The target is a xylose isomerase-like TIM barrel domain-containing protein from Clostridium.

Target sequence: MREVSFGMPTLIETYSIEQCVGLCKELGLSFIELNMNLPEYQIDAMDIPYLKSICEKEDIYFTIHIDEDSNVCDFNNDVASAYTKTILSTIKAAKELKVPVLNMHMPNGVYFTLPNKKVFLFDKYKDIYMAKLREFMHECEKAIGDKNIKICVENCNEFKGL

Starting binder sequence: MSGEKISLSLPHLIPIFGDEPSDHEPVPVKLNIPVSKLTESDKETVRKMLEEAEEEILKELDQ

In silico complex, binder last:
Amino acid sequence: MREVSFGMPTLIETYSIEQCVGLCKELGLSFIELNMNLPEYQIDAMDIPYLKSICEKEDIYFTIHIDEDSNVCDFNNDVASAYTKTILSTIKAAKELKVPVLNMHMPNGVYFTLPNKKVFLFDKYKDIYMAKLREFMHECEKAIGDKNIKICVENCNEFKGL
Amino acid sequence: MSGEKISLSLPHLIPIFGDEPSDHEPVPVKLNIPVSKLTESDKETVRKMLEEAEEEILKELDQ
Repeated sequence: MREVSFGMPTLIETYSIEQCVGLCKELGLSFIELNMNLPEYQIDAMDIPYLKSICEKEDIYFTIHIDEDSNVCDFNNDVASAYTKTILSTIKAAKELKVPVLNMHMPNGVYFTLPNKKVFLFDKYKDIYMAKLREFMHECEKAIGDKNIKICVENCNEFKGL
Repeated sequence: MSGEKISLSLPHLIPIFGDEPSDHEPVPVKLNIPVSKLTESDKETVRKMLEEAEEEILKELDQ
């Protein structure tokens, strides 16, 4: 039988992580979504040992929302590689923290606004987009190995590249 | 109540890597919470939402 696990995001500049843990206890929530858009949760700033200690001490787990601007399919290979490297580092952190889910947005890329529609360059160059996406997914597969970590896309993106 | 509505996010998460969740794995459901400080009224709203929500969410996910 499936169960539901309720959680909350890190609340931008309003609450410390300790206050979010307190809210989880007060409200009966089970997880906190770490938001990598925030400076303190960028991968090189994330305090992995401290977050791990929270998981060990409290009955709380984390999920991670990847930086919404992560364009692993950018036509510029240096840019795409940097975003992919960041996500691979995030997978390593997820293994340490036992994070089960990483959420990301589908890469939208550049678009033009015409009178009646948006035109996404990834639609025009779909073969290139798909090749970059497959390479990214292959790198994620290698990094995850046999761990039970899911990388998911949110179903609210305007661009449906898959 | 704050300027933003408290709600439950049911993101239709589409795995790009990893198996679909098994019956043994909880389905994570995130609250949409305003960036402002939660009032006691906000907290009561959350508690009422959670009491009512699990069965309805599971019905939606099975569709």

Every structure and outcome here is a computed prediction, with nothing measured in the lab.

## Round 1: H24N

Binder H24, in the second strand, has no steady target contact. How does H24N affect binding?

Prediction: Negligibly, most likely. N24 also finds no partner, so there seems little to gain or lose. The starting design remains the current lead.

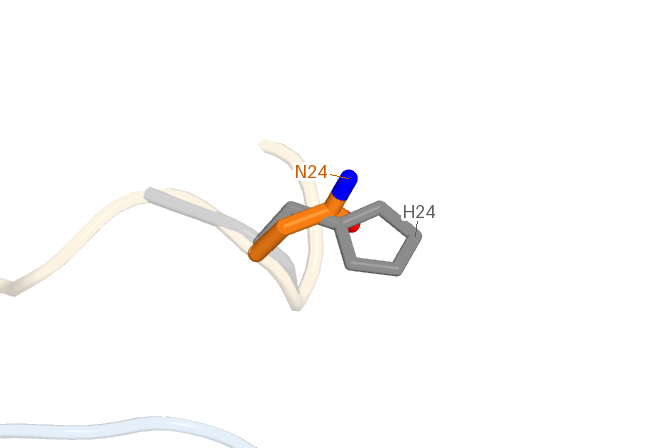
H24N, with no target residue near enough to draw; close-ups show old side chains gray, new ones orange and target residues blue. Each close-up shows one of several predicted models, with close polar atoms joined by dashes; some don't hold up in repeat predictions, and the text doesn't count them.

## Round 2: F17E

Binder loop residue F17 rests against target E141 and I144 and forms a backbone hydrogen bond with I151. Could F17E boost binding?

Prediction: No, binding likely stays level. E17 loses these contacts, but binder residues 11–13 pick up others along the target's K150–V153 strand, which may compensate.

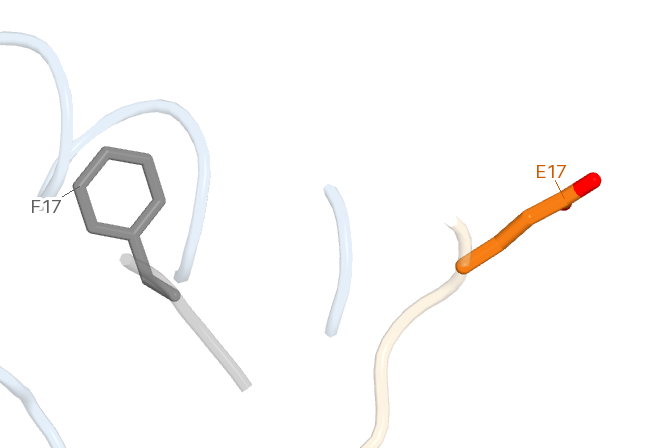
F17E, with the old binder overlaid on the new pose and no target residue near enough to draw.

## Round 3: I14Y

Binder I14, in the first strand, pairs its backbone with target V153. Does I14Y weaken or strengthen binding?

Prediction: Neither; it holds steady. Y14 keeps the hydrogen bond, which needs no particular side chain.

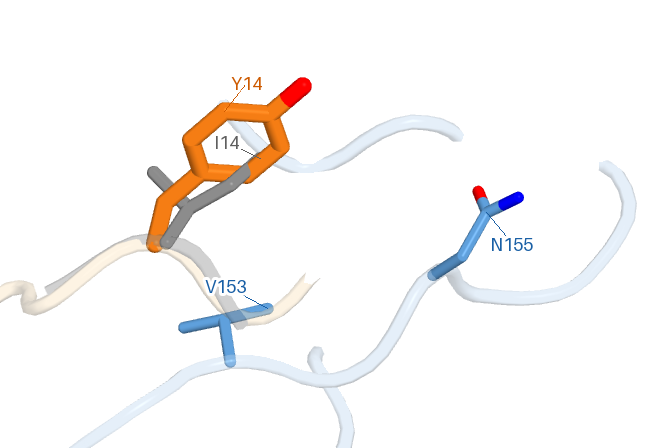
I14Y beside target V153 and N155.

## Round 4: L50E

L50, in the binder's helix, lies against target F6. What happens to binding with L50E?

Prediction: It probably deteriorates. No reliable pose emerges, plausibly because a charged carboxylate is costly to bury against an aromatic ring.

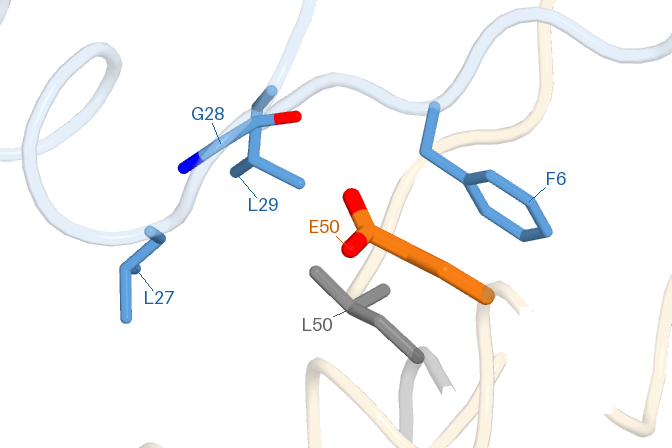
L50E with target F6, L27, G28 and L29.

## Round 5: D23V

Binder loop residue D23 only grazes target M1 and R2. Does the D23V variant bind less or more tightly than the current lead?

Prediction: About equally. V23 is just as peripheral, so the lost charge apparently matters little.

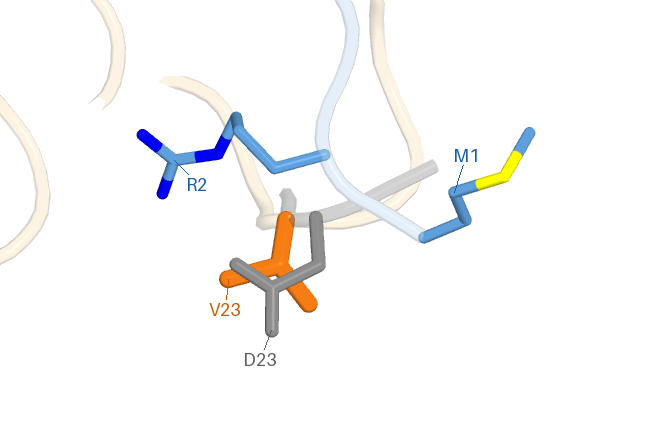
D23V near target M1 and R2.

## Round 6: I16V

Binder loop residue I16 touches target I151 and V153, with a backbone hydrogen bond to I151. How would you describe the impact of I16V?

Prediction: Probably negligible. V16 keeps these contacts and adds target C152, so a smaller branched hydrophobe seems sufficient.

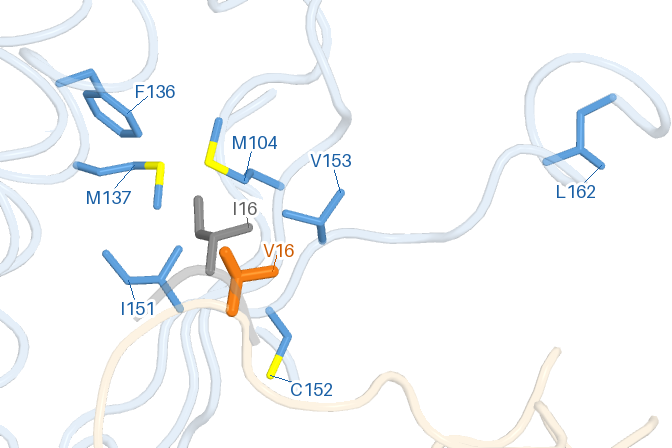
I16V among target residues including M137, I151, C152 and V153.

## Round 7: L13D

Binder L13, in the first strand, leans on target C152. Could L13D improve binding?

Prediction: No, it likely stays level. D13 only brushes the target, but binder I16 and F17 gain contact with target M137, perhaps offsetting the loss.

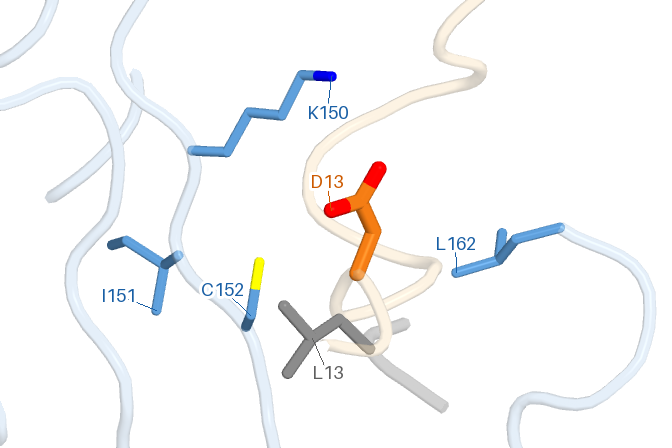
L13D near target K150, I151 and C152, with the old binder overlaid on the new pose.

## Round 8: V29S

Binder V29, just past the second strand, contacts target V4 and F6 and makes backbone hydrogen bonds with S5 and G7. Does V29S weaken or strengthen binding?

Prediction: It weakens it greatly. The variant has no dependable pose. Small, polar serine probably cannot supply the hydrophobic cover that supports this backbone pairing.

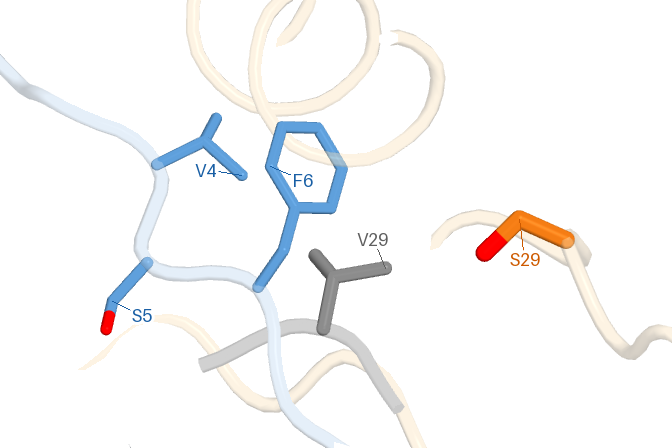
V29S near target V4, S5 and F6, with the variant overlaid on the earlier pose.

## Round 9: V29Y

The current lead still has V29 against target V4 and F6. What happens to binding with V29Y?

Prediction: It probably stays level. Y29 preserves the packing and backbone bonds. Taken with serine, this suggests that nonpolar surface matters more here than exact shape.

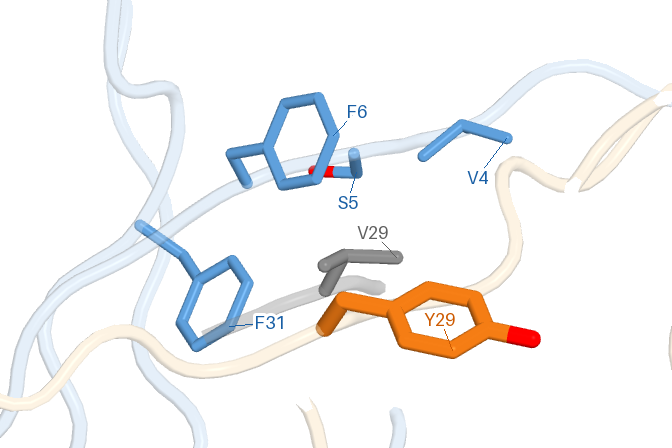
V29Y with target V4, S5, F6 and F31.

## Round 10: E20Q

Binder loop residue E20 makes only glancing contact with target K150. Does the E20Q variant bind less or more tightly?

Prediction: About equally. Q20 has no steady partner, and any attraction to the lysine was presumably marginal.

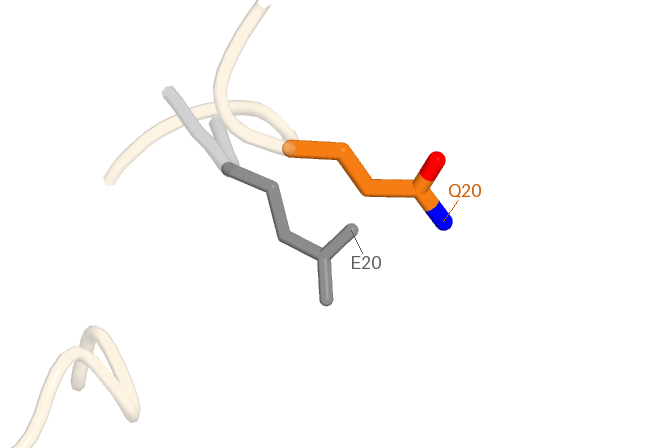
E20Q, with no target residue near enough to draw.

## Round 11: P26E

Binder P26, in the second strand, sits against target S5. What impact does P26E have?

Prediction: A negative one, most likely. The new glutamate still touches S5 but lies close to target E3, so like charges probably repel.

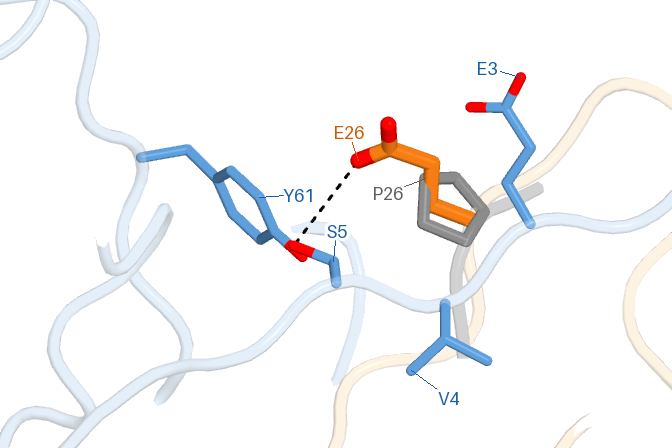
P26E with target E3, V4, S5 and Y61.

## Round 12: L13I

Binder L13 still rests on target C152. Could L13I boost binding?

Prediction: No, it likely holds level. I13 keeps that contact, and although binder I14 and F17 lose backbone bonds, this pose seems tolerant at position 13.

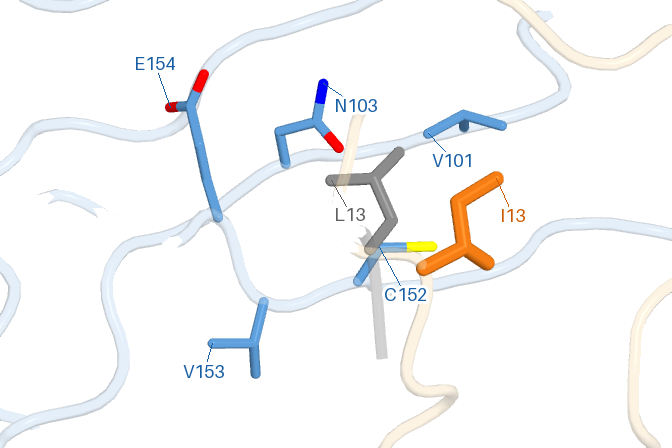
L13I with target V101, N103, C152, V153 and E154.

## Round 13: H12R

Binder loop residue H12 touches target N155 and pairs with its backbone. Does H12R weaken or strengthen binding?

Prediction: It strengthens it, and H12R becomes the current lead. R12 keeps the pairing and adds a hydrogen bond to N155. Binder I6 now bonds with target G161, while binder L10 reaches target F6 and N157. With no salt bridge from R12, the gain may come from this repositioning of the binder's N-terminal segment.

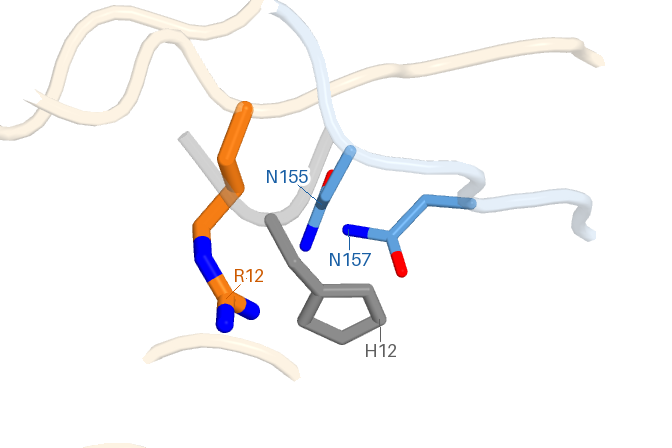
H12R near target N155 and N157, with the old binder overlaid on the new pose.

## Round 14: L50I

In the H12R lead, binder L50 contacts target F6. What happens to binding with L50I?

Prediction: It probably deteriorates. I50 still touches F6, but binder residues 6–8 lose hydrogen bonds to target E158, F159 and G161. The local contacts do not explain this. Since glutamate also fares worse, the site may need leucine's shape as well as its hydrophobicity.

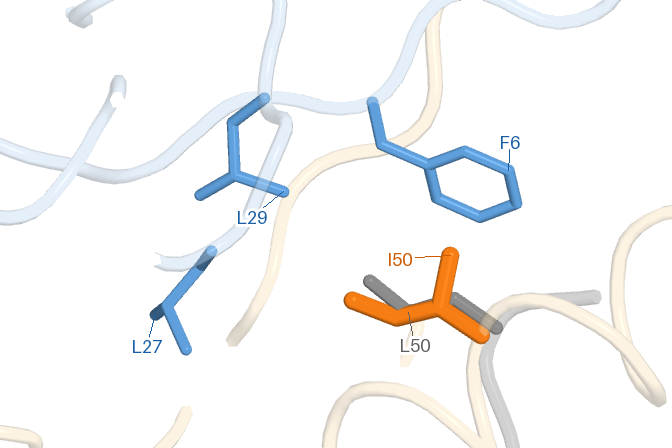
L50I with target F6, L27 and L29.

## Round 15: L13I with R12

Binder L13 now nestles among target V101, N103, C152 and E154. Does adding L13I make the current lead bind less or more tightly?

Prediction: Less tightly. I13 retains only C152, and binder residues 6–8 again lose their hydrogen bonds. Position 13 accepted aspartate and isoleucine earlier, but seems more selective once it is more enclosed.

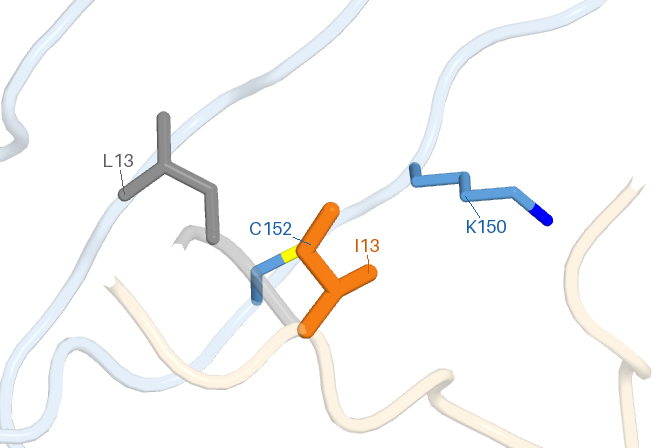
L13I near target K150 and C152, with the old binder overlaid on the new pose.

## Round 16: P28V

In the current lead, binder P28, in the second strand, only skims target S5, F31 and V101. How does P28V affect binding?

Prediction: Positively, most likely, and H12R/P28V becomes the current lead. V28 settles against target P9, F31 and E33, while binder D23 and H24 engage target E3. Valine suits a strand and restores the backbone NH that proline lacks, which may help the whole segment seat.

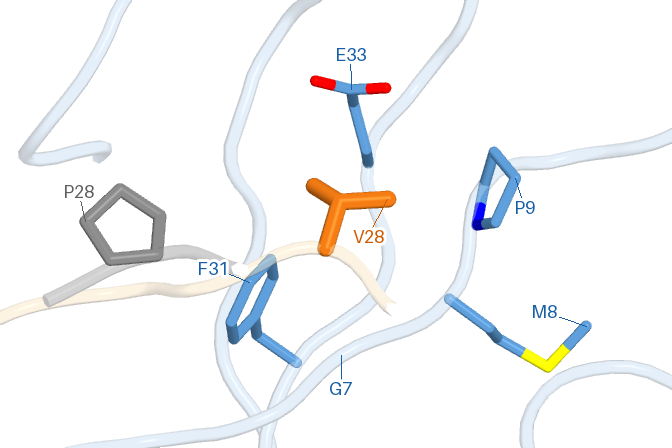
P28V with target G7, M8, P9, F31 and E33, with the old binder overlaid on the new pose.

## Round 17: L61V

Binder L61, near the helix's end, touches target R2 and makes a hydrogen bond to it through the backbone. Could L61V boost binding?

Prediction: No, it likely stays level. V61 keeps the packing without the bond, which seems dispensable at this edge.

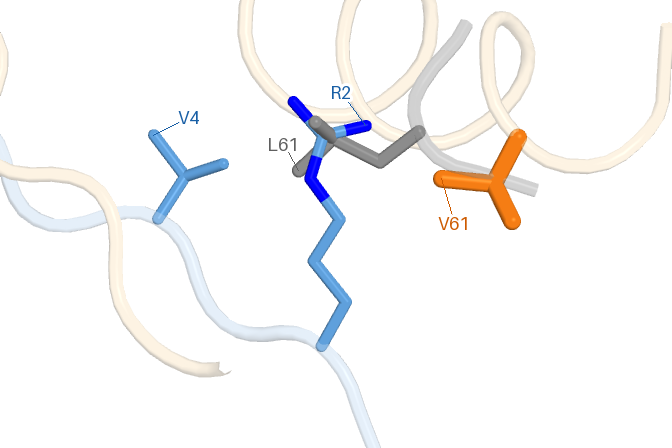
L61V with target R2 and V4.

## What the predictions favor

The best design is H12R/P28V, predicted to bind far better than the start, with a confidently modelled interface.

Final binder sequence: MSGEKISLSLPRLIPIFGDEPSDHEPVVVKLNIPVSKLTESDKETVRKMLEEAEEEILKELDQ

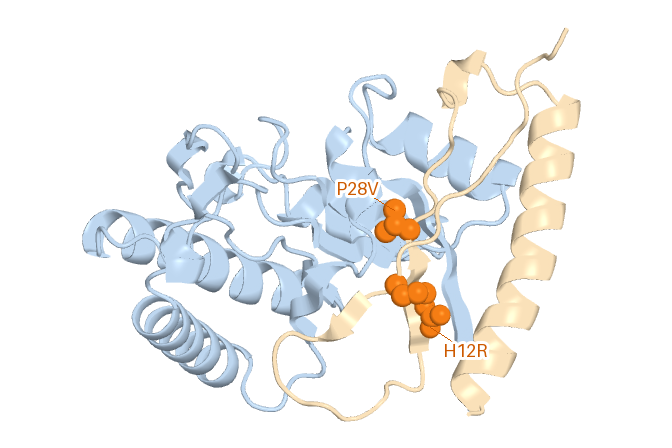
The final complex, with the target pale blue, the binder pale orange and the side chains changed from the start as orange spheres.

The predictions favor a binder that pairs its backbone with two stretches of the target: binder R12, I14 and I16 along target I151–N155, and binder D23, E25, V27 and V29 along target E3–G7. Arginine is preferred over histidine at binder position 12, and valine over proline at 28, facing target P9 and F31.

Target F6 is the hydrophobic center, covered by binder residues including L10, V27, V29, L50 and I57. Position 29 favors a substantial nonpolar surface, from valine or tyrosine, and position 50 favors leucine, as does 13 once R12 is present. Binder I16 and F17 cover the patch around target M137 and I151, though each tolerated a substitution in the starting design. Binder K30 and K43 form salt bridges with target E154 and E26, respectively, but neither was varied.

The substitutions to avoid are serine at binder position 29, glutamate or isoleucine at 50, isoleucine at 13 alongside R12, and glutamate at 26, where it approaches target E3.